# Side-chain replacements in a minibinder against Replication factor A protein 3

The target was Replication factor A protein 3 from Microbotryomycetes.

Target sequence: MERPTPRVNSVGLSQMGAGKVVRVVGKVISLDGDYAVLELSDGGQVRVKLSRSANLADTYVEVIGKIDGEGSMSELSSCNMGASIDMPLLEKVTELWAQYPNIFPSENE

Starting binder sequence: MESKGERRKRIARELVKSIAIFTIVMLAELKIFVDNVKAMAEAIKKDKPNAEKKKENLEKYIERELEVFAQNTEYFIEYLEELKNQ

Co-folded model of the target and the binder:
């Protein structure tokens, strides 16, 4: 059975290690065509190497991607999420994902 | 060590706890999803020149989130079955 892609914040990115596929939601802080920097629900940032198919246009986006290490990831898939997100609620959800790995598994925990 | 009765009580407590946690998290995920759909739908109304592109983005978002929801639910059902067999 395919495991669900874990929802992580910046702490989770640093803890899971390179090569893991994760799902992040963040506010686009900068965007230059090859890279985006996202502010995640815990206030930390991730630098995302965008694929050629990425079409980030909204303030908030969701990225599924592979961790490269050092606060960076490579985008596999992305989706625009509009102009506002309840980031405090998302942070609580993300914390519960990390707190209950038997219910919400990560690939290497 | 652990009796049959003690094991059944332990498994029952873990089942109830797991269901409660999964339910709380999925309800929070649902709220985020519904709020985003409503906000994105309003943005489509307000921006006629970009309405078609925004509709396509909203449809992609809905499809993606429903697939993730289904995947989480399938995994959780398997987890509960494994827990019962301990």

All structures and binding outcomes here are predictions, with no measured affinities behind them.

## Step 1. N57M

The replacement N57M, in binder helix 2, was predicted to bind worse than the starting design and was dropped. Asparagine had rested against target N80 and hydrogen-bonded to its backbone. Methionine lacks that amide and found no lasting partner. Binder K60 also lost its backbone bond to target S78, so weaker polar anchoring probably outweighed the contacts gained elsewhere.

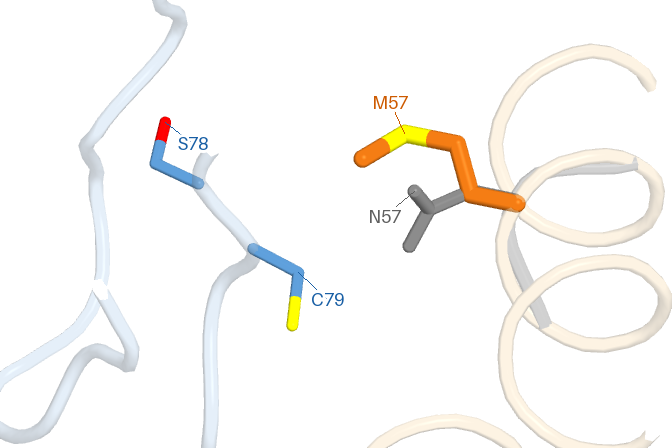
N57M near target S78 and C79, with the old binder laid onto the new pose (old side chain gray, new one orange, target residues blue). Only one of the repeated predictions is pictured each time, with dashes for its possible hydrogen bonds; the text goes by what most predictions agree on, which may be fewer bonds.

## Step 2. S18D

S18D, in binder helix 1, left predicted binding about the same and was not kept. Serine and aspartate both touched target I103, and the new charge found no partner. Elsewhere, binder N36 gained contacts with target M81 and I85, while binder A28 and N57 each lost an interaction.

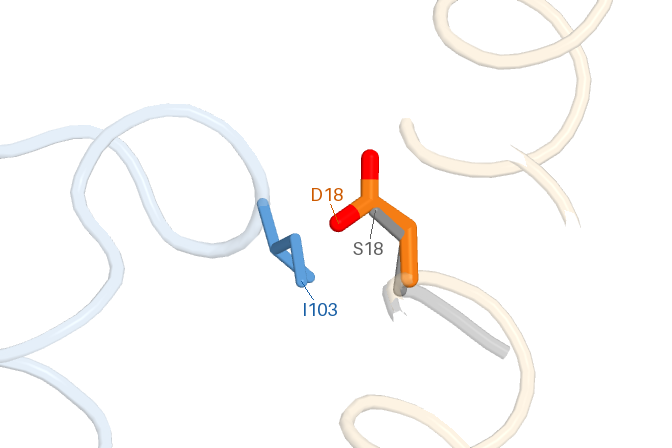
S18D beside target I103.

## Step 3. N72W

A predicted loss followed N72W in binder helix 2, so the starting design stayed. Tryptophan retained asparagine's contacts with target P4 and W97, reached target F104 and P105, and bonded to the backbone of target T5. However, binder F22, A28 and N57 lost interactions, suggesting that the bulky ring disturbed the wider fit.

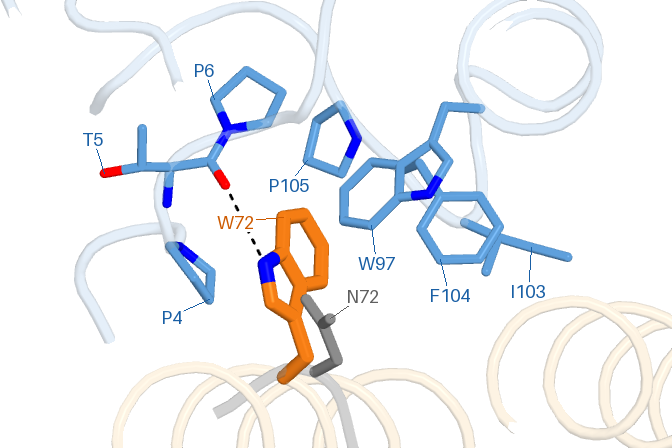
N72W among target P4, T5, P6, W97, I103, F104 and P105.

## Step 4. V68H

With V68H in helix 2, the binder was predicted to bind better, and this became the best design so far. Valine had touched only target R23. Histidine also lay against target R7 and W97 and hydrogen-bonded to R7, while binder E65 gained a salt bridge to that arginine. A flat ring able to accept a hydrogen bond plausibly suited this mix of charged and aromatic surface.

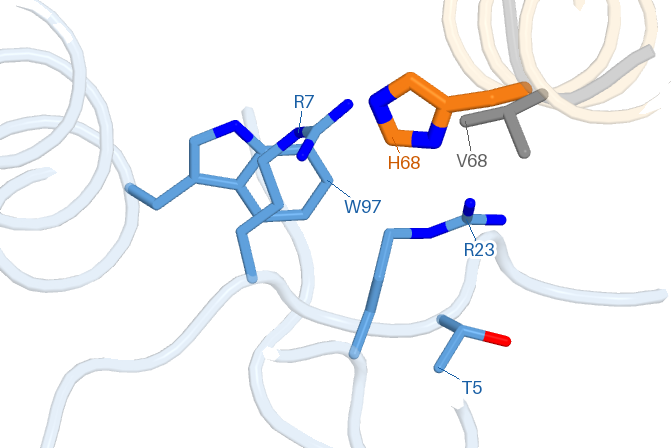
V68H with target T5, R7, R23 and W97.

## Step 5. I21V

I21V, in binder helix 1, was predicted to bind about as well as the H68 design and was set aside. The shorter valine still reached target Y100 and I103, so isoleucine's extra carbon appeared dispensable.

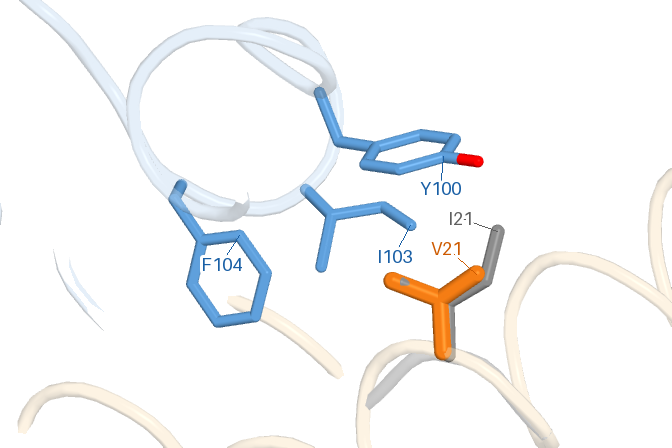
I21V facing target Y100, I103 and F104.

## Step 6. I21L

At the same binder position, I21L gave a predicted loss. Leucine also met target Y100 and I103, so the contacts did not explain the result. Isoleucine and valine both branch next to the backbone, and that shape may have fitted better.

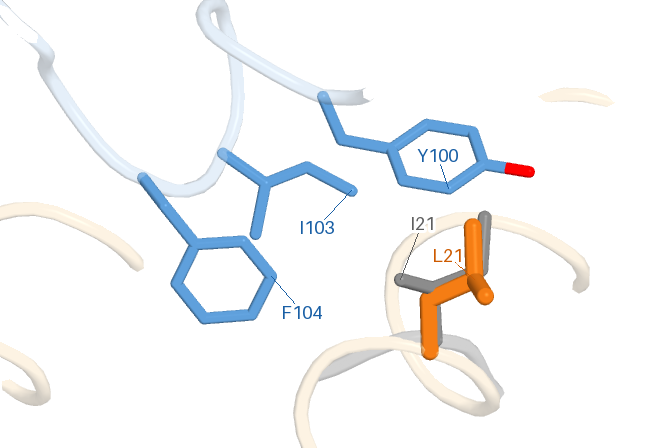
I21L facing target Y100, I103 and F104.

## Step 7. I32S

The binder carrying I32S in helix 1 was predicted to bind worse. Isoleucine had nestled against L89 and L90 on a target helix, whereas the small, polar serine held no persistent contact. Leaving those leucines less covered was the likely cost.

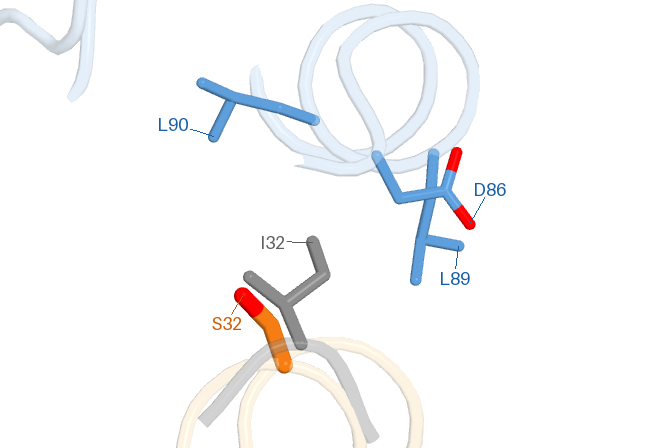
I32S near target D86, L89 and L90.

## Step 8. V25I

V25I, in binder helix 1, produced a predicted loss. Both side chains lay against target L96 and F104. Nearby, binder M26 gained contact with target F104, while binder E29 fitted less closely against target R7. The extra carbon may have crowded a snug site, though the contacts did not establish this.

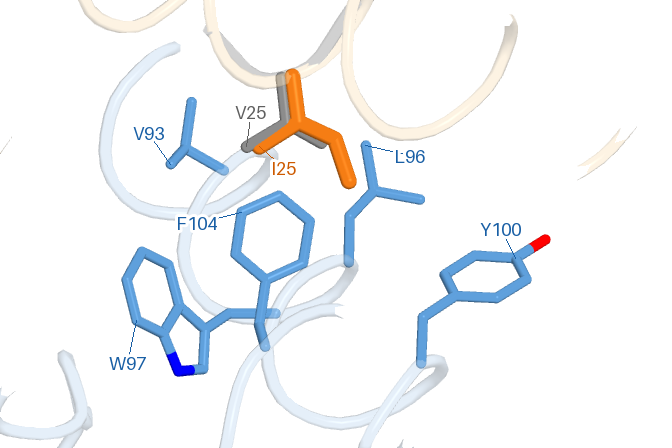
V25I among target V93, L96, W97, Y100 and F104.

## Step 9. A28T

Predicted binding held level with A28T in binder helix 1, and alanine was retained. Threonine kept the contact with target L89 and extended to target V93. Binder N57, Q71 and Y75 lost interactions, which may have offset the addition.

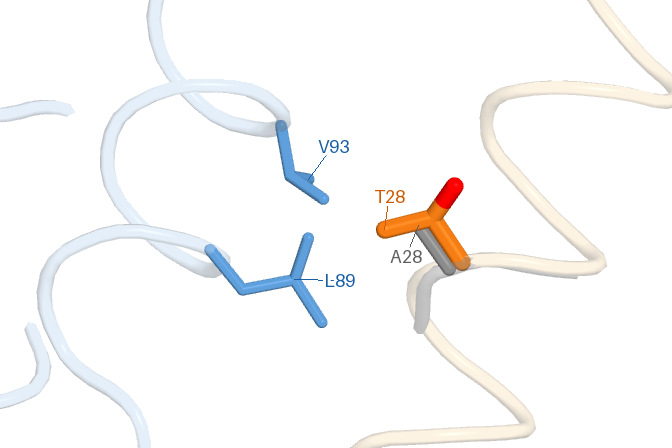
A28T beside target L89 and V93.

## Step 10. E74D

E74D, in binder helix 2, made no appreciable difference to predicted binding and was not adopted. Glutamate had only grazed target M1, and the shorter aspartate had no regular partner, consistent with a peripheral position.

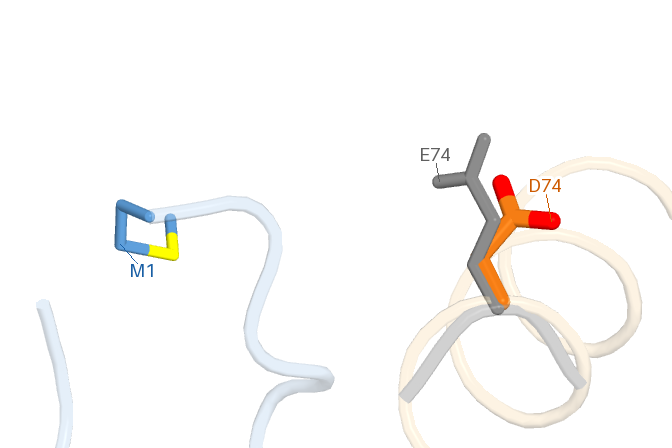
E74D near target M1.

## Step 11. K60F

The helix 2 replacement K60F was predicted to bind much like the best design so far, which stayed unchanged. Phenylalanine preserved the contact with target C79 but could not reproduce lysine's bond to the backbone of target S78. Binder N57 also lost its bond to target N80. Neither bond seemed essential here, perhaps because the ring supplied nonpolar contact instead.

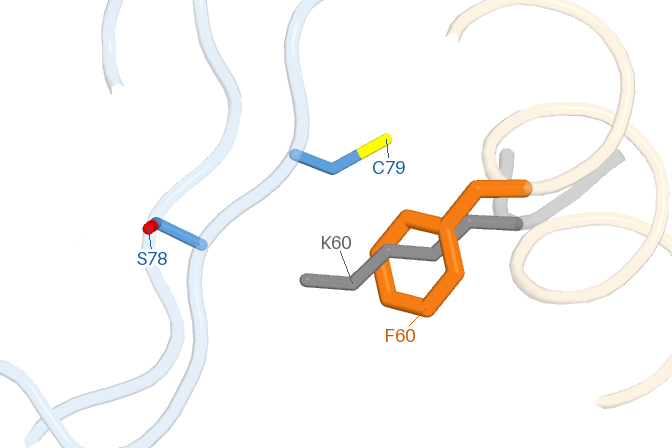
K60F alongside target S78 and C79.

## Step 12. K17Y

K17Y, in binder helix 1, was neutral in the prediction and was not carried forward. Lysine had merely brushed target Y100, whereas tyrosine leaned against it and formed a hydrogen bond. The closer contact brought no evident benefit, possibly because water competes for such bonds at an interface's edge.

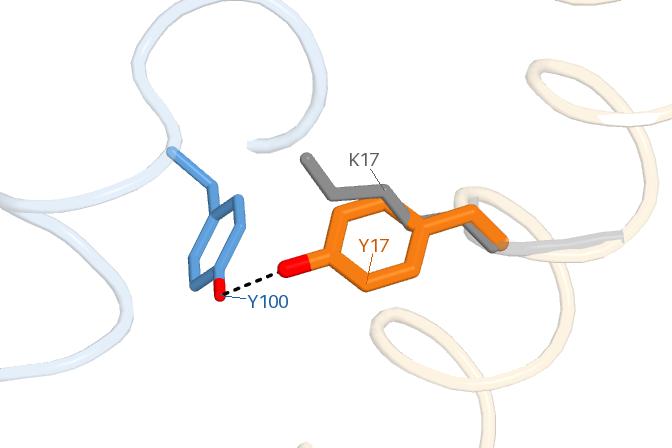
K17Y beside target Y100.

## Step 13. E65D

With E65D in binder helix 2, predicted binding stayed about the same, and glutamate remained. The shorter aspartate lost the salt bridges to target R7 and R23 while staying near the like charge of target E62. The contacts did not explain why this was tolerated.

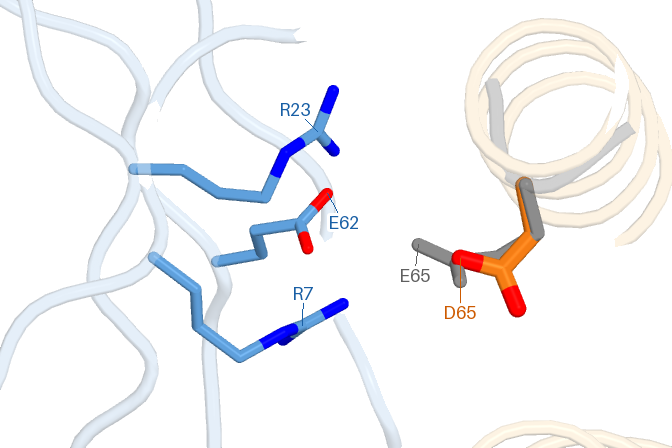
E65D with target R7, R23 and E62.

## Step 14. E29S

Neither a predicted gain nor a loss came from E29S in binder helix 1, and it was left out. Glutamate had formed a salt bridge with target R7, hydrogen-bonded to target W97 and touched target V93. Serine only skimmed V93. New contacts from binder V25 and M26 to target W97 may have compensated.

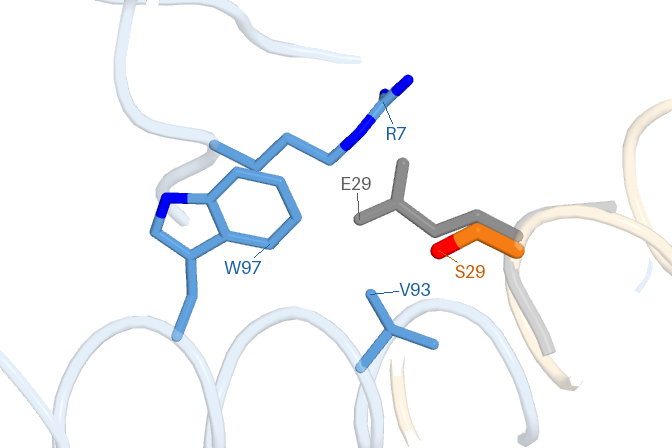
E29S near target R7, V93 and W97.

## Step 15. N72S

N72S, in binder helix 2, brought a predicted gain and joined H68 in the best design so far. Serine kept the contact with target P4 but gave up target W97, while neighbouring binder Q71 gained a hydrogen bond to target E2 and contact with target R3. Together with the earlier tryptophan result, this suggested that a small side chain let the helix settle against the target's N-terminal loop.

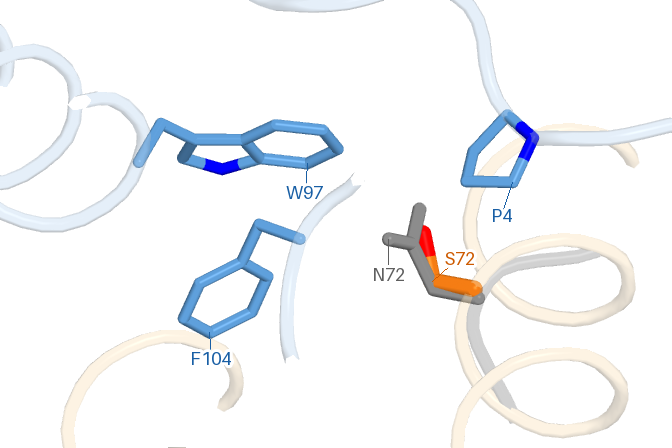
N72S with target P4, W97 and F104.

## Step 16. A39D

A39D, in binder helix 1, was predicted to bind on a par with the H68 and S72 design and was not kept. Alanine had no lasting contact, and aspartate only just reached target S84, probably too lightly to matter.

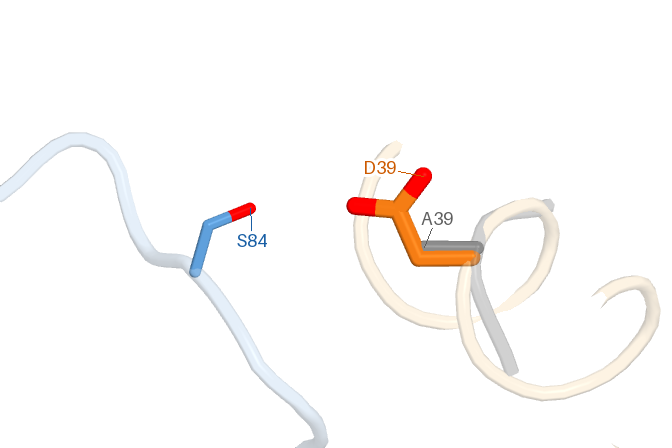
A39D near target S84.

## Step 17. E65Q

The prediction was essentially unchanged by E65Q in binder helix 2, so glutamate again stayed. Glutamine exchanged the salt bridges to target R7 and R23 for hydrogen bonds to target R7 and E62. Relief of the repulsion from E62 may have balanced this, although the aspartate result suggested that the bridges added little anyway.

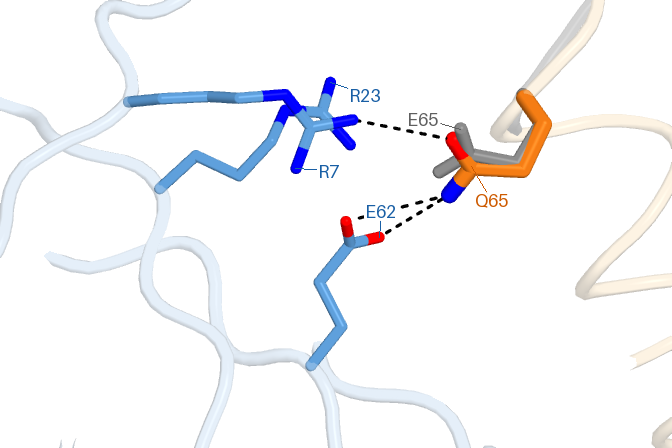
E65Q with target R7, R23 and E62.

## Step 18. R64K

R64K, in binder helix 2, gave comparable predicted binding and was set aside. Arginine had formed a salt bridge with target E62, bonded to target S77 and stretched across target I64, S78 and C79. Lysine made only glancing contact with target R23 and S77. Reduced repulsion from R23 might have helped, but so much lost contact left the tie largely unexplained.

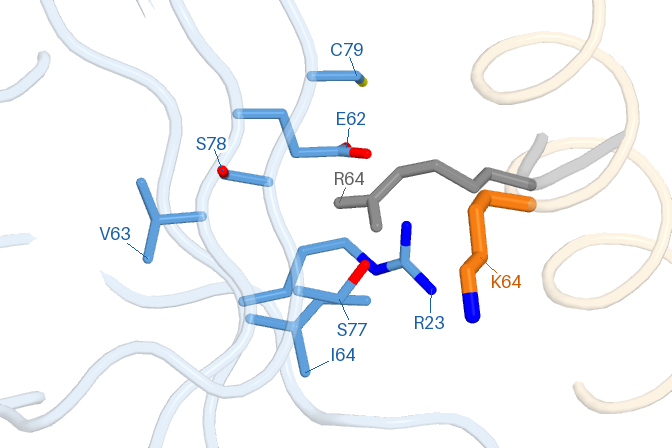
R64K among target R23, E62, I64, S77, S78 and C79.

## Step 19. K55R

Predicted binding was steady after K55R in binder helix 2, and lysine was retained. Neither residue engaged the target, and the charge was conserved.

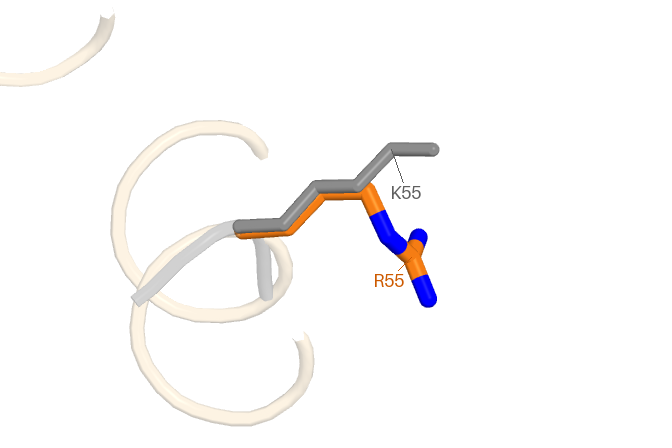
K55R, with no target residue close enough to be drawn.

## The resulting design

The overall best design carried V68H and N72S and was predicted to bind far better than the start, with a confidently modelled interface.

Final binder sequence: MESKGERRKRIARELVKSIAIFTIVMLAELKIFVDNVKAMAEAIKKDKPNAEKKKENLEKYIERELEHFAQSTEYFIEYLEELKNQ

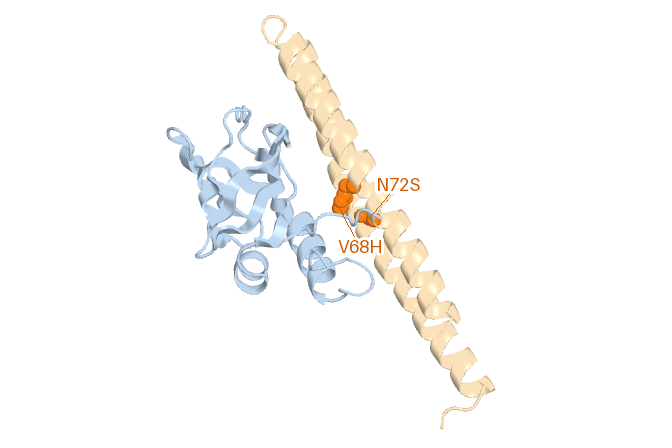
The final complex, with the target pale blue, the binder pale orange and the replaced side chains, H68 and S72, as orange spheres.

## What this target wants from a binder

The predictions favored a well-fitted nonpolar face on binder helix 1. Binder I21, F22 and V25 covered the patch formed by target L96, Y100, I103 and F104, while binder A28 and I32 met the region around target L89 and L90. Position 21 accepted isoleucine or valine, position 25 preferred valine to isoleucine, and position 32 appeared to need hydrophobic bulk.

On binder helix 2, they favored histidine at 68, against target R7, R23 and W97, and a small serine at 72, beside target P4. Asparagine at 57 suited the backbone of target N80 better than methionine did. Binder Y61, Y75, F76 and Y79 supplied further aromatic contacts but were never varied. The salt bridges from binder positions 29, 64 and 65 could be given up one position at a time with little predicted effect.

The replacements to avoid, by these predictions, were leucine at 21, isoleucine at 25, serine at 32, methionine at 57 and tryptophan at 72. Added contact alone was a poor guide, and a side chain's fit with its neighbours appeared to matter more.